Fitting a nanobody to a Corynebacterium DUF1877 protein

The surface this nanobody covers on its target, a DUF1877 family protein from Corynebacterium, is mostly loops, with a few helical residues alongside. One stretch offers threonine, proline, leucine and glycine backbone. Another sets a phenylalanine among several aspartates.

Target sequence: MGIRYYAYPLHPDHYEAAAKDPRPFLSDDPLGDAWGLVPNGDGTSTMGGKAVPPMLYLDKCWPHLQRLTTTPLGGHSPAHALFAGEPTMLDGGVGWEGFSKALSPAEMKVIAEDLKDATLFDDRDAFEPTVIEDMPSELHYAQHYLEKAKDFAQEMSDKGLGAVYLIA

Starting nanobody: EVQLVESGGGLVQAGGSLRLSCAASGSISDIYESRWYRQAPGKQRELVASIRKKTIIEYVDSVKGRFTISRDNAENTLYLQMNSLKPEDTAVYYCWDRLRNRSGETYWGQGTQVTVSS

Backbone model:
Amino acid sequence: MGIRYYAYPLHPDHYEAAAKDPRPFLSDDPLGDAWGLVPNGDGTSTMGGKAVPPMLYLDKCWPHLQRLTTTPLGGHSPAHALFAGEPTMLDGGVGWEGFSKALSPAEMKVIAEDLKDATLFDDRDAFEPTVIEDMPSELHYAQHYLEKAKDFAQEMSDKGLGAVYLIA
Amino acid sequence: EVQLVESGGGLVQAGGSLRLSCAASGSISDIYESRWYRQAPGKQRELVASIRKKTIIEYVDSVKGRFTISRDNAENTLYLQMNSLKPEDTAVYYCWDRLRNRSGETYWGQGTQVTVSS
């Protein structure tokens, strides 16, 4: 079980409402969206059974992108706004409350520009390589999702759209 | 091999100004990030200022409003303008560059002494 990141396009007409409460603008089943899950009717689901909608899915990679966008003195580059936040752990240590936020079209333009030449380095954001047979290294894993984030932000910027995201 | 060379240090009275320069010797590719560090006698080296993409600029609190980091891309030279200098700014100042390549190669200068008298 792990905490994952999901983001969706947000039409500018919805920004003020989403800024007050982003939850109605998020999917009811973000993981199902990201994995293309189709229920089979017997309690199982087929992965890849439907097209993935327009979205950004970062899996559990979001902390790496938070670190990438944090400066040496603990400040944040503009792109940090796309990845900011963390879930709130519930009392009793069972589960968490997800973090969600809406971003304006103007913010997405600034984020997209900042991300264009963002780069991960081998000696930065130190992570113990997780050795899993046939799995990419942590650097390759993070680079894969950084490219997804760049593409999504550029698309939102090009279309004059905002975004709403969920960490849960 | 790239070598970074600082210049512009020296002795100045409190309230004065100095401009440090850091030039690369030899061929250098695209720079991802540059920083100035300083090390006062008996202290650990500390970050003073950083610049990434000309627009992501950060300073340690003790120099905000007094120091300005900049880079001249045409001359491939990093600068630190130091105004309103105080005795506590006395240190050896080092420049640091990180290249925009996959390994993120870094280079240090040899340092230039700044001494601010009372």

Numbering runs sequentially along each chain, without an antibody scheme. All structures here are predictions, and every binding outcome is computed from them rather than measured.

The first design changes the nanobody's Leu99 to asparagine, written Leu99Asn. This leucine, in the CDR3 binding loop, only grazes the target's Phe121. Predicted binding is weaker than for the starting nanobody. No reliable pose emerges, but with so little contact to lose, the leucine may matter for supporting its own loop.

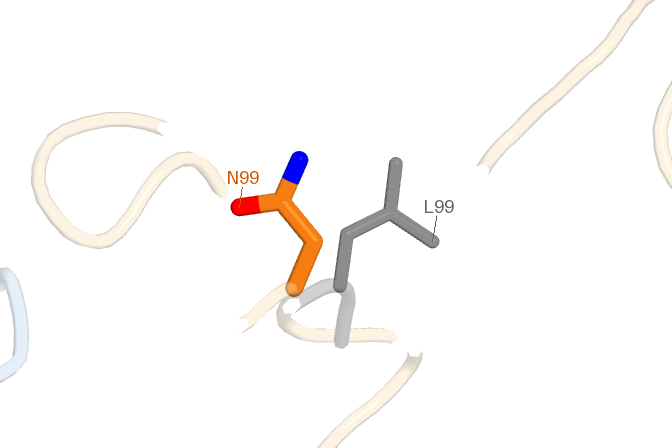
Leu99Asn, with the old side chain gray and the new one orange; target residues, blue in these close-ups, are too distant to appear here. In every panel, a dashed line is a polar contact in that particular model; the text counts only contacts that most of the models share.

Again from the start, Tyr59Gln in CDR2 joins Ser103Gly and Gly104Ser in CDR3. The original residues brush the target's Leu73, Asp123 and Phe121, respectively. The predicted effect is negative, and the binder's placement is uncertain. Moving a glycine could alter how CDR3 bends, though no single change can be blamed.

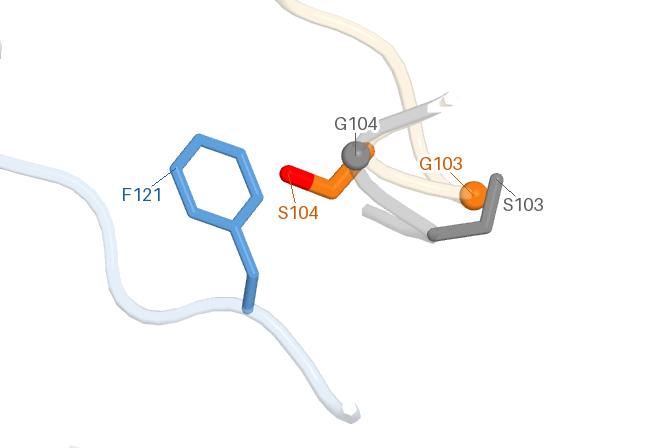
Ser103Gly and Gly104Ser, overlaid on the earlier pose beside target Phe121.

Glu33Asp and Arg35Ser shorten two CDR1 side chains near the target's Pro72, which Glu33 skims and Arg35 rests against. The pair is predicted to bind more weakly. The new contacts are unclear, but serine may be too short to cover the proline ring.

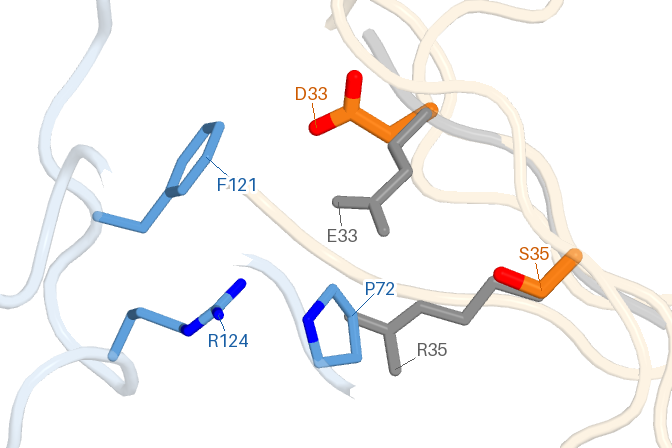
Glu33Asp and Arg35Ser on the earlier pose, with target Pro72, Phe121 and Arg124.

Ile56Leu reshapes a CDR2 side chain that lies against the target's Ser77 and Pro78. Predicted binding is stronger, making this the best design so far and the base for further changes. Leucine keeps Ser77 and trades Pro78 for Thr71. Elsewhere, binder Arg35 and Tyr37 gain a salt bridge and a hydrogen bond, respectively, to target Glu128, and binder Trp108 meets target Phe127. Shifting the side chain's branch point may let the whole nanobody settle differently.

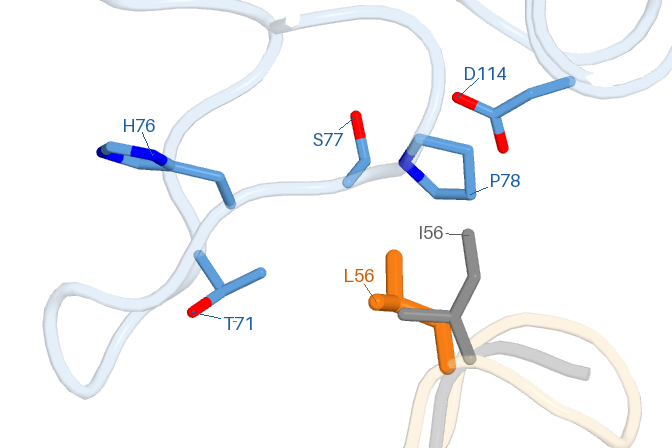
Ile56Leu among target Thr71, His76, Ser77, Pro78 and Asp114.

In CDR1, Tyr32Leu replaces a ring that sits against the target's Thr119 and Phe121, while Glu33Phe replaces an acid at the edge of its Pro72. Together they are predicted to be very damaging. There is no dependable pose to inspect; lost aromatic packing and added bulk at position 33 are both plausible causes.

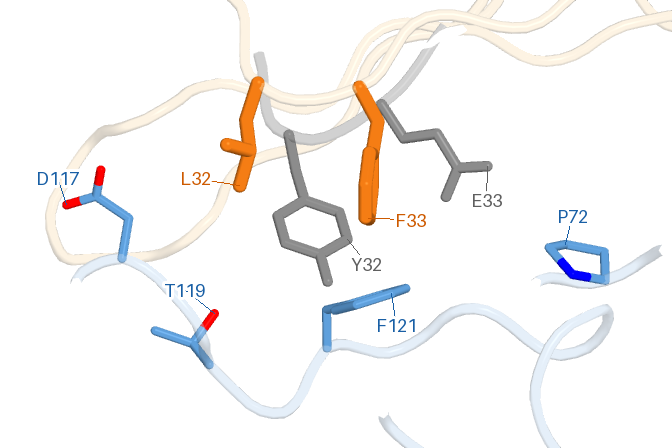
Tyr32Leu and Glu33Phe with target Pro72, Asp117, Thr119 and Phe121.

The next design combines Arg52Lys, Glu58Leu and Ser103Asn. In CDR2, Arg52 grazes target Leu68, and Glu58 hydrogen-bonds to target Thr71 and the backbone of Leu73 and Gly75. Ser103 lightly touches target residues 121 to 123. Predicted binding is much weaker, with no clear placement. Leucine's side chain cannot accept hydrogen bonds, which makes Glu58Leu the leading suspect, although it is not tested alone.

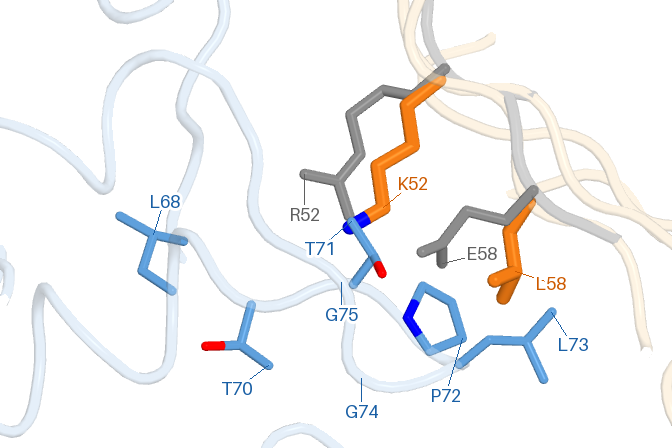
Glu58Leu and Arg52Lys on the earlier pose, near target Leu68 and Thr70 through Gly75.

Arg98Tyr changes a CDR3 residue that leans on the target's Phe121 and forms a salt bridge with its Asp123. The predicted effect is strongly negative, and the complex cannot be modelled with confidence. Tyrosine could still lie against a ring, so the likely loss is arginine's combination of reach and positive charge.

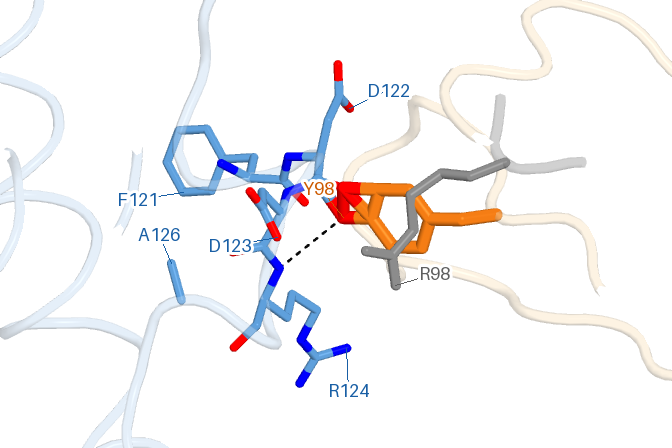
Arg98Tyr beside target Phe121, Asp122, Asp123 and Arg124.

Gly104Pro puts a rigid ring into CDR3, where glycine makes only glancing contact with target Phe121. This design is predicted to bind far more weakly. Its pose is unresolved, and the old contact explains little. The loop may need a backbone shape or tight clearance that glycine allows.

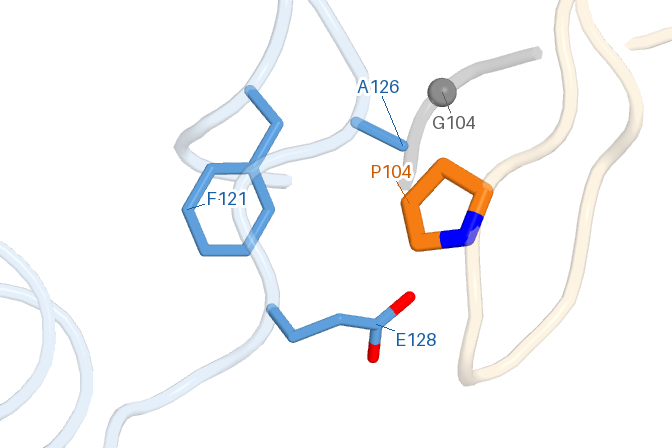
Gly104Pro with target Phe121, Ala126 and Glu128.

Leu56Arg and Leu99Gly replace two leucines, the first nestled against target Thr71 and Ser77, the second just reaching target Phe121. Predicted binding falls sharply, leaving no trustworthy contacts to read. A long, charged side chain may fit poorly at 56, and removing Leu99 may again unsettle CDR3.

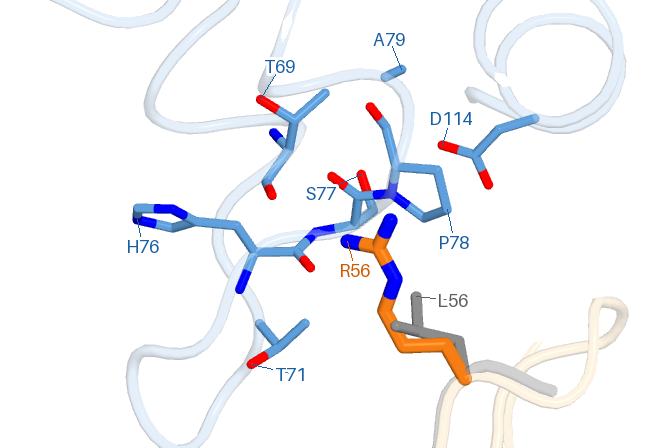
Leu56Arg on the earlier pose, near target Thr71, Ser77, Pro78 and Asp114.

Tyr59Phe removes the hydroxyl from a CDR2 residue that brushes target Leu73. The change is predicted to be tolerated, with binding about the same, and it is not carried forward. Phenylalanine makes the same faint contact, suggesting that the hydroxyl contributes little.

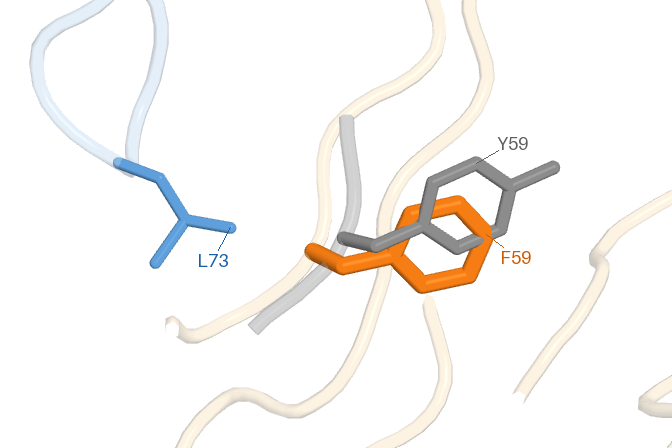
Tyr59Phe beside target Leu73.

Tyr59His, Arg98Pro and Ser103Asn come together next. Tyr59 and Ser103 sit at the fringe, by target Leu73 and residues 121 to 123, while Arg98 engages target Phe121 and Asp123. The predicted effect is negative. No firm pose results, but proline cannot make the salt bridge, a probable cost given the result for Arg98Tyr.

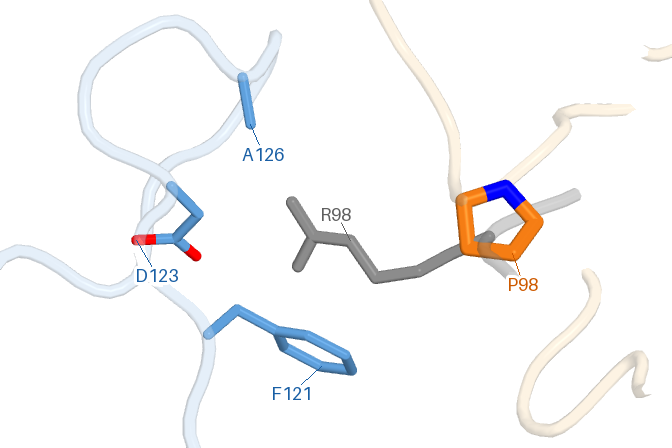
Arg98Pro on the earlier pose, with target Phe121, Asp123 and Ala126.

Another design makes Glu58Lys, Arg100Lys and Ser103Thr. Glu58 holds the target loop from Thr71 to Gly75, and Ser103 remains peripheral. Arg100, in CDR3, forms a salt bridge with target Asp117 and hydrogen-bonds to its backbone and to Thr119. The combination is predicted to be severely damaging, and its geometry is uncertain. Reversing the charge at 58 removes a hydrogen-bond acceptor and seems the likeliest cause, though the other changes may contribute.

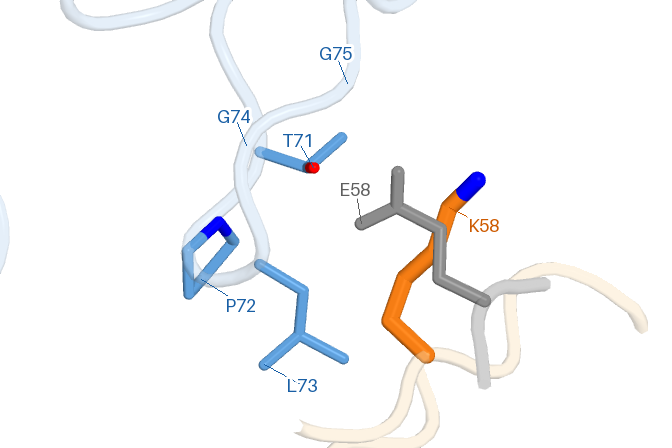
Glu58Lys beside target Thr71 through Gly75.

Leu56Val and Glu58Asp each trim one carbon from CDR2, where leucine touches target Thr71 and Ser77 and glutamate bonds to the Thr71 loop. This design is predicted to bind more tightly, and both changes pass into the best design so far. Val56 keeps Ser77. Asp58 keeps hydrogen bonds to Thr71 and the Gly75 backbone, and still touches Leu73 without bonding to its backbone. Binder Ser50 now meets target Pro72, while the contacts with target Glu128 and Phe127 disappear, so those seem dispensable. The shorter pair may draw CDR2 closer, but neither change can take the credit alone.

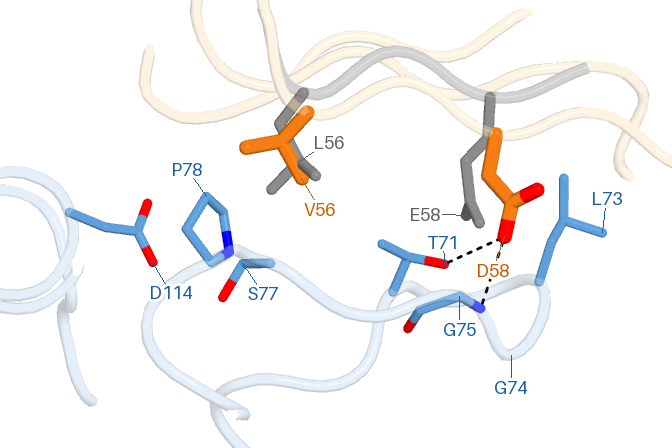
Glu58Asp and Leu56Val with target Thr71, Leu73, Gly75, Ser77 and Pro78.

On that base, Gly104Asn adds a polar side chain where glycine skims target Phe121. Predicted binding is far weaker, with no convincing pose. Asparagine can often stand in for glycine in turns, so this result, alongside proline's, suggests little room for a side chain.

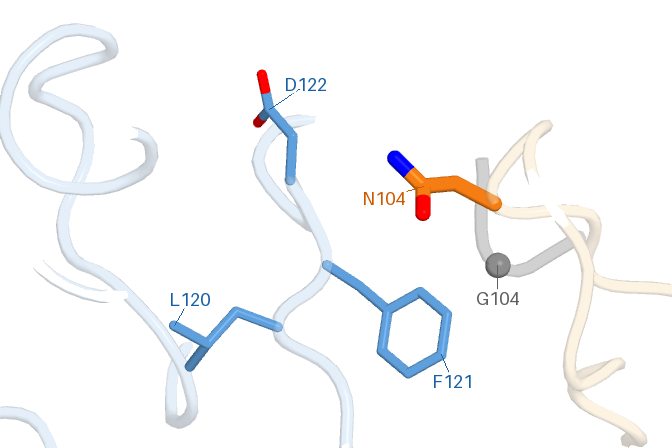
Gly104Asn near target Leu120, Phe121 and Asp122.

Arg98Tyr, Arg100His and Arg102Lys replace three CDR3 arginines. On the target, Arg98 contacts Phe121 and Asp123, Arg100 bonds to Asp117 and Thr119, and Arg102 shares a backbone hydrogen bond with Asp122. The predicted effect is large and negative. The new contacts cannot be assigned, but Arg98Tyr was very damaging alone in the earlier prediction and could account for this.

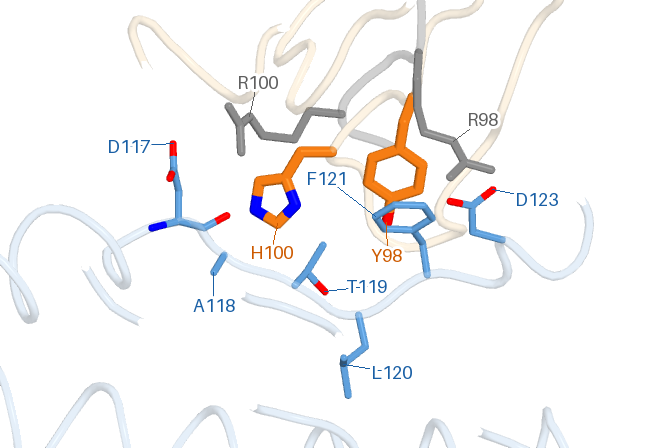
Arg100His and Arg98Tyr with target Asp117, Thr119, Phe121 and Asp123.

Lys54Pro in CDR2 accompanies Arg100Gln and Ser103Asp in CDR3. Lys54 has no consistent target partner, Arg100 bonds to target Asp117 and Thr119, and Ser103 grazes target Phe121. The set is predicted to be advantageous and is kept. Pro54 rests against target Asp114, which also gains a salt bridge from binder Arg52. Gln100 retains only the Thr119 hydrogen bond, Asp103 stays marginal, and binder Arg102 loses its backbone bond to target Asp122. Proline may steady CDR2 enough to outweigh those losses, though the three effects cannot be separated.

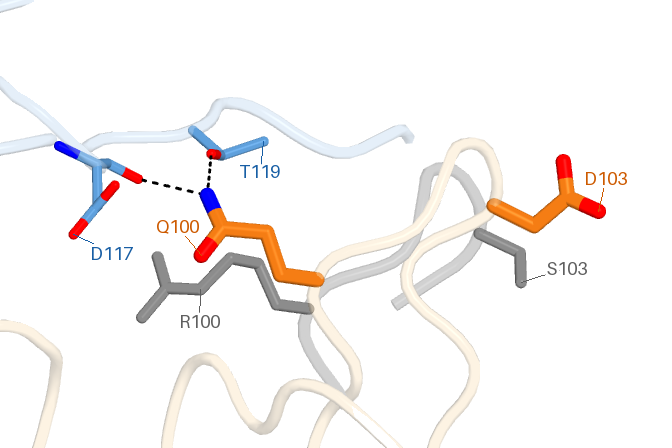
Arg100Gln and Ser103Asp with target Asp117 and Thr119.

That design is the best overall, differing from the start by Lys54Pro, Ile56Val, Glu58Asp, Arg100Gln and Ser103Asp. Its predicted binding is much stronger than the starting nanobody's, with moderate confidence in the modelled interface.

Final sequence: EVQLVESGGGLVQAGGSLRLSCAASGSISDIYESRWYRQAPGKQRELVASIRKPTVIDYVDSVKGRFTISRDNAENTLYLQMNSLKPEDTAVYYCWDRLQNRDGETYWGQGTQVTVSS

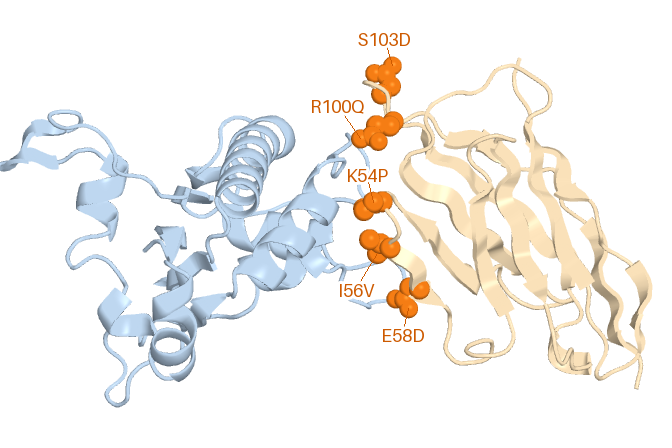
The final complex, with the target pale blue, the binder pale orange and side chains that differ from the start as orange spheres.

The predictions favor a binder that grips two stretches of this target. At the target's Thr71 to Ser77, they favor a hydrogen-bond-accepting carboxylate at binder position 58 and a modest aliphatic side chain at 56, with aspartate and valine the best pair tried. Binder Arg35 and the framework residues Leu47 and Val60 cover target Pro72 and Leu73.

At the target's Asp114 to Asp123, the clearest preference is for binder Arg98, which offers packing to Phe121 and charge to Asp123. Binder Tyr32 adds a ring against Phe121 and bonds to the Thr119 backbone. Binder Arg52 and Pro54 meet Asp114, Lys53 lies against Asp117, and in this company a neutral glutamine at 100 suffices for Thr119.

Within the binder, the predictions also favor keeping Leu99 and especially Gly104, however little they touch the target. They argue against replacing Arg98 and, less certainly because these changes came in groups, against leucine or lysine at 58, arginine at 56, and giving up Tyr32 or Arg35.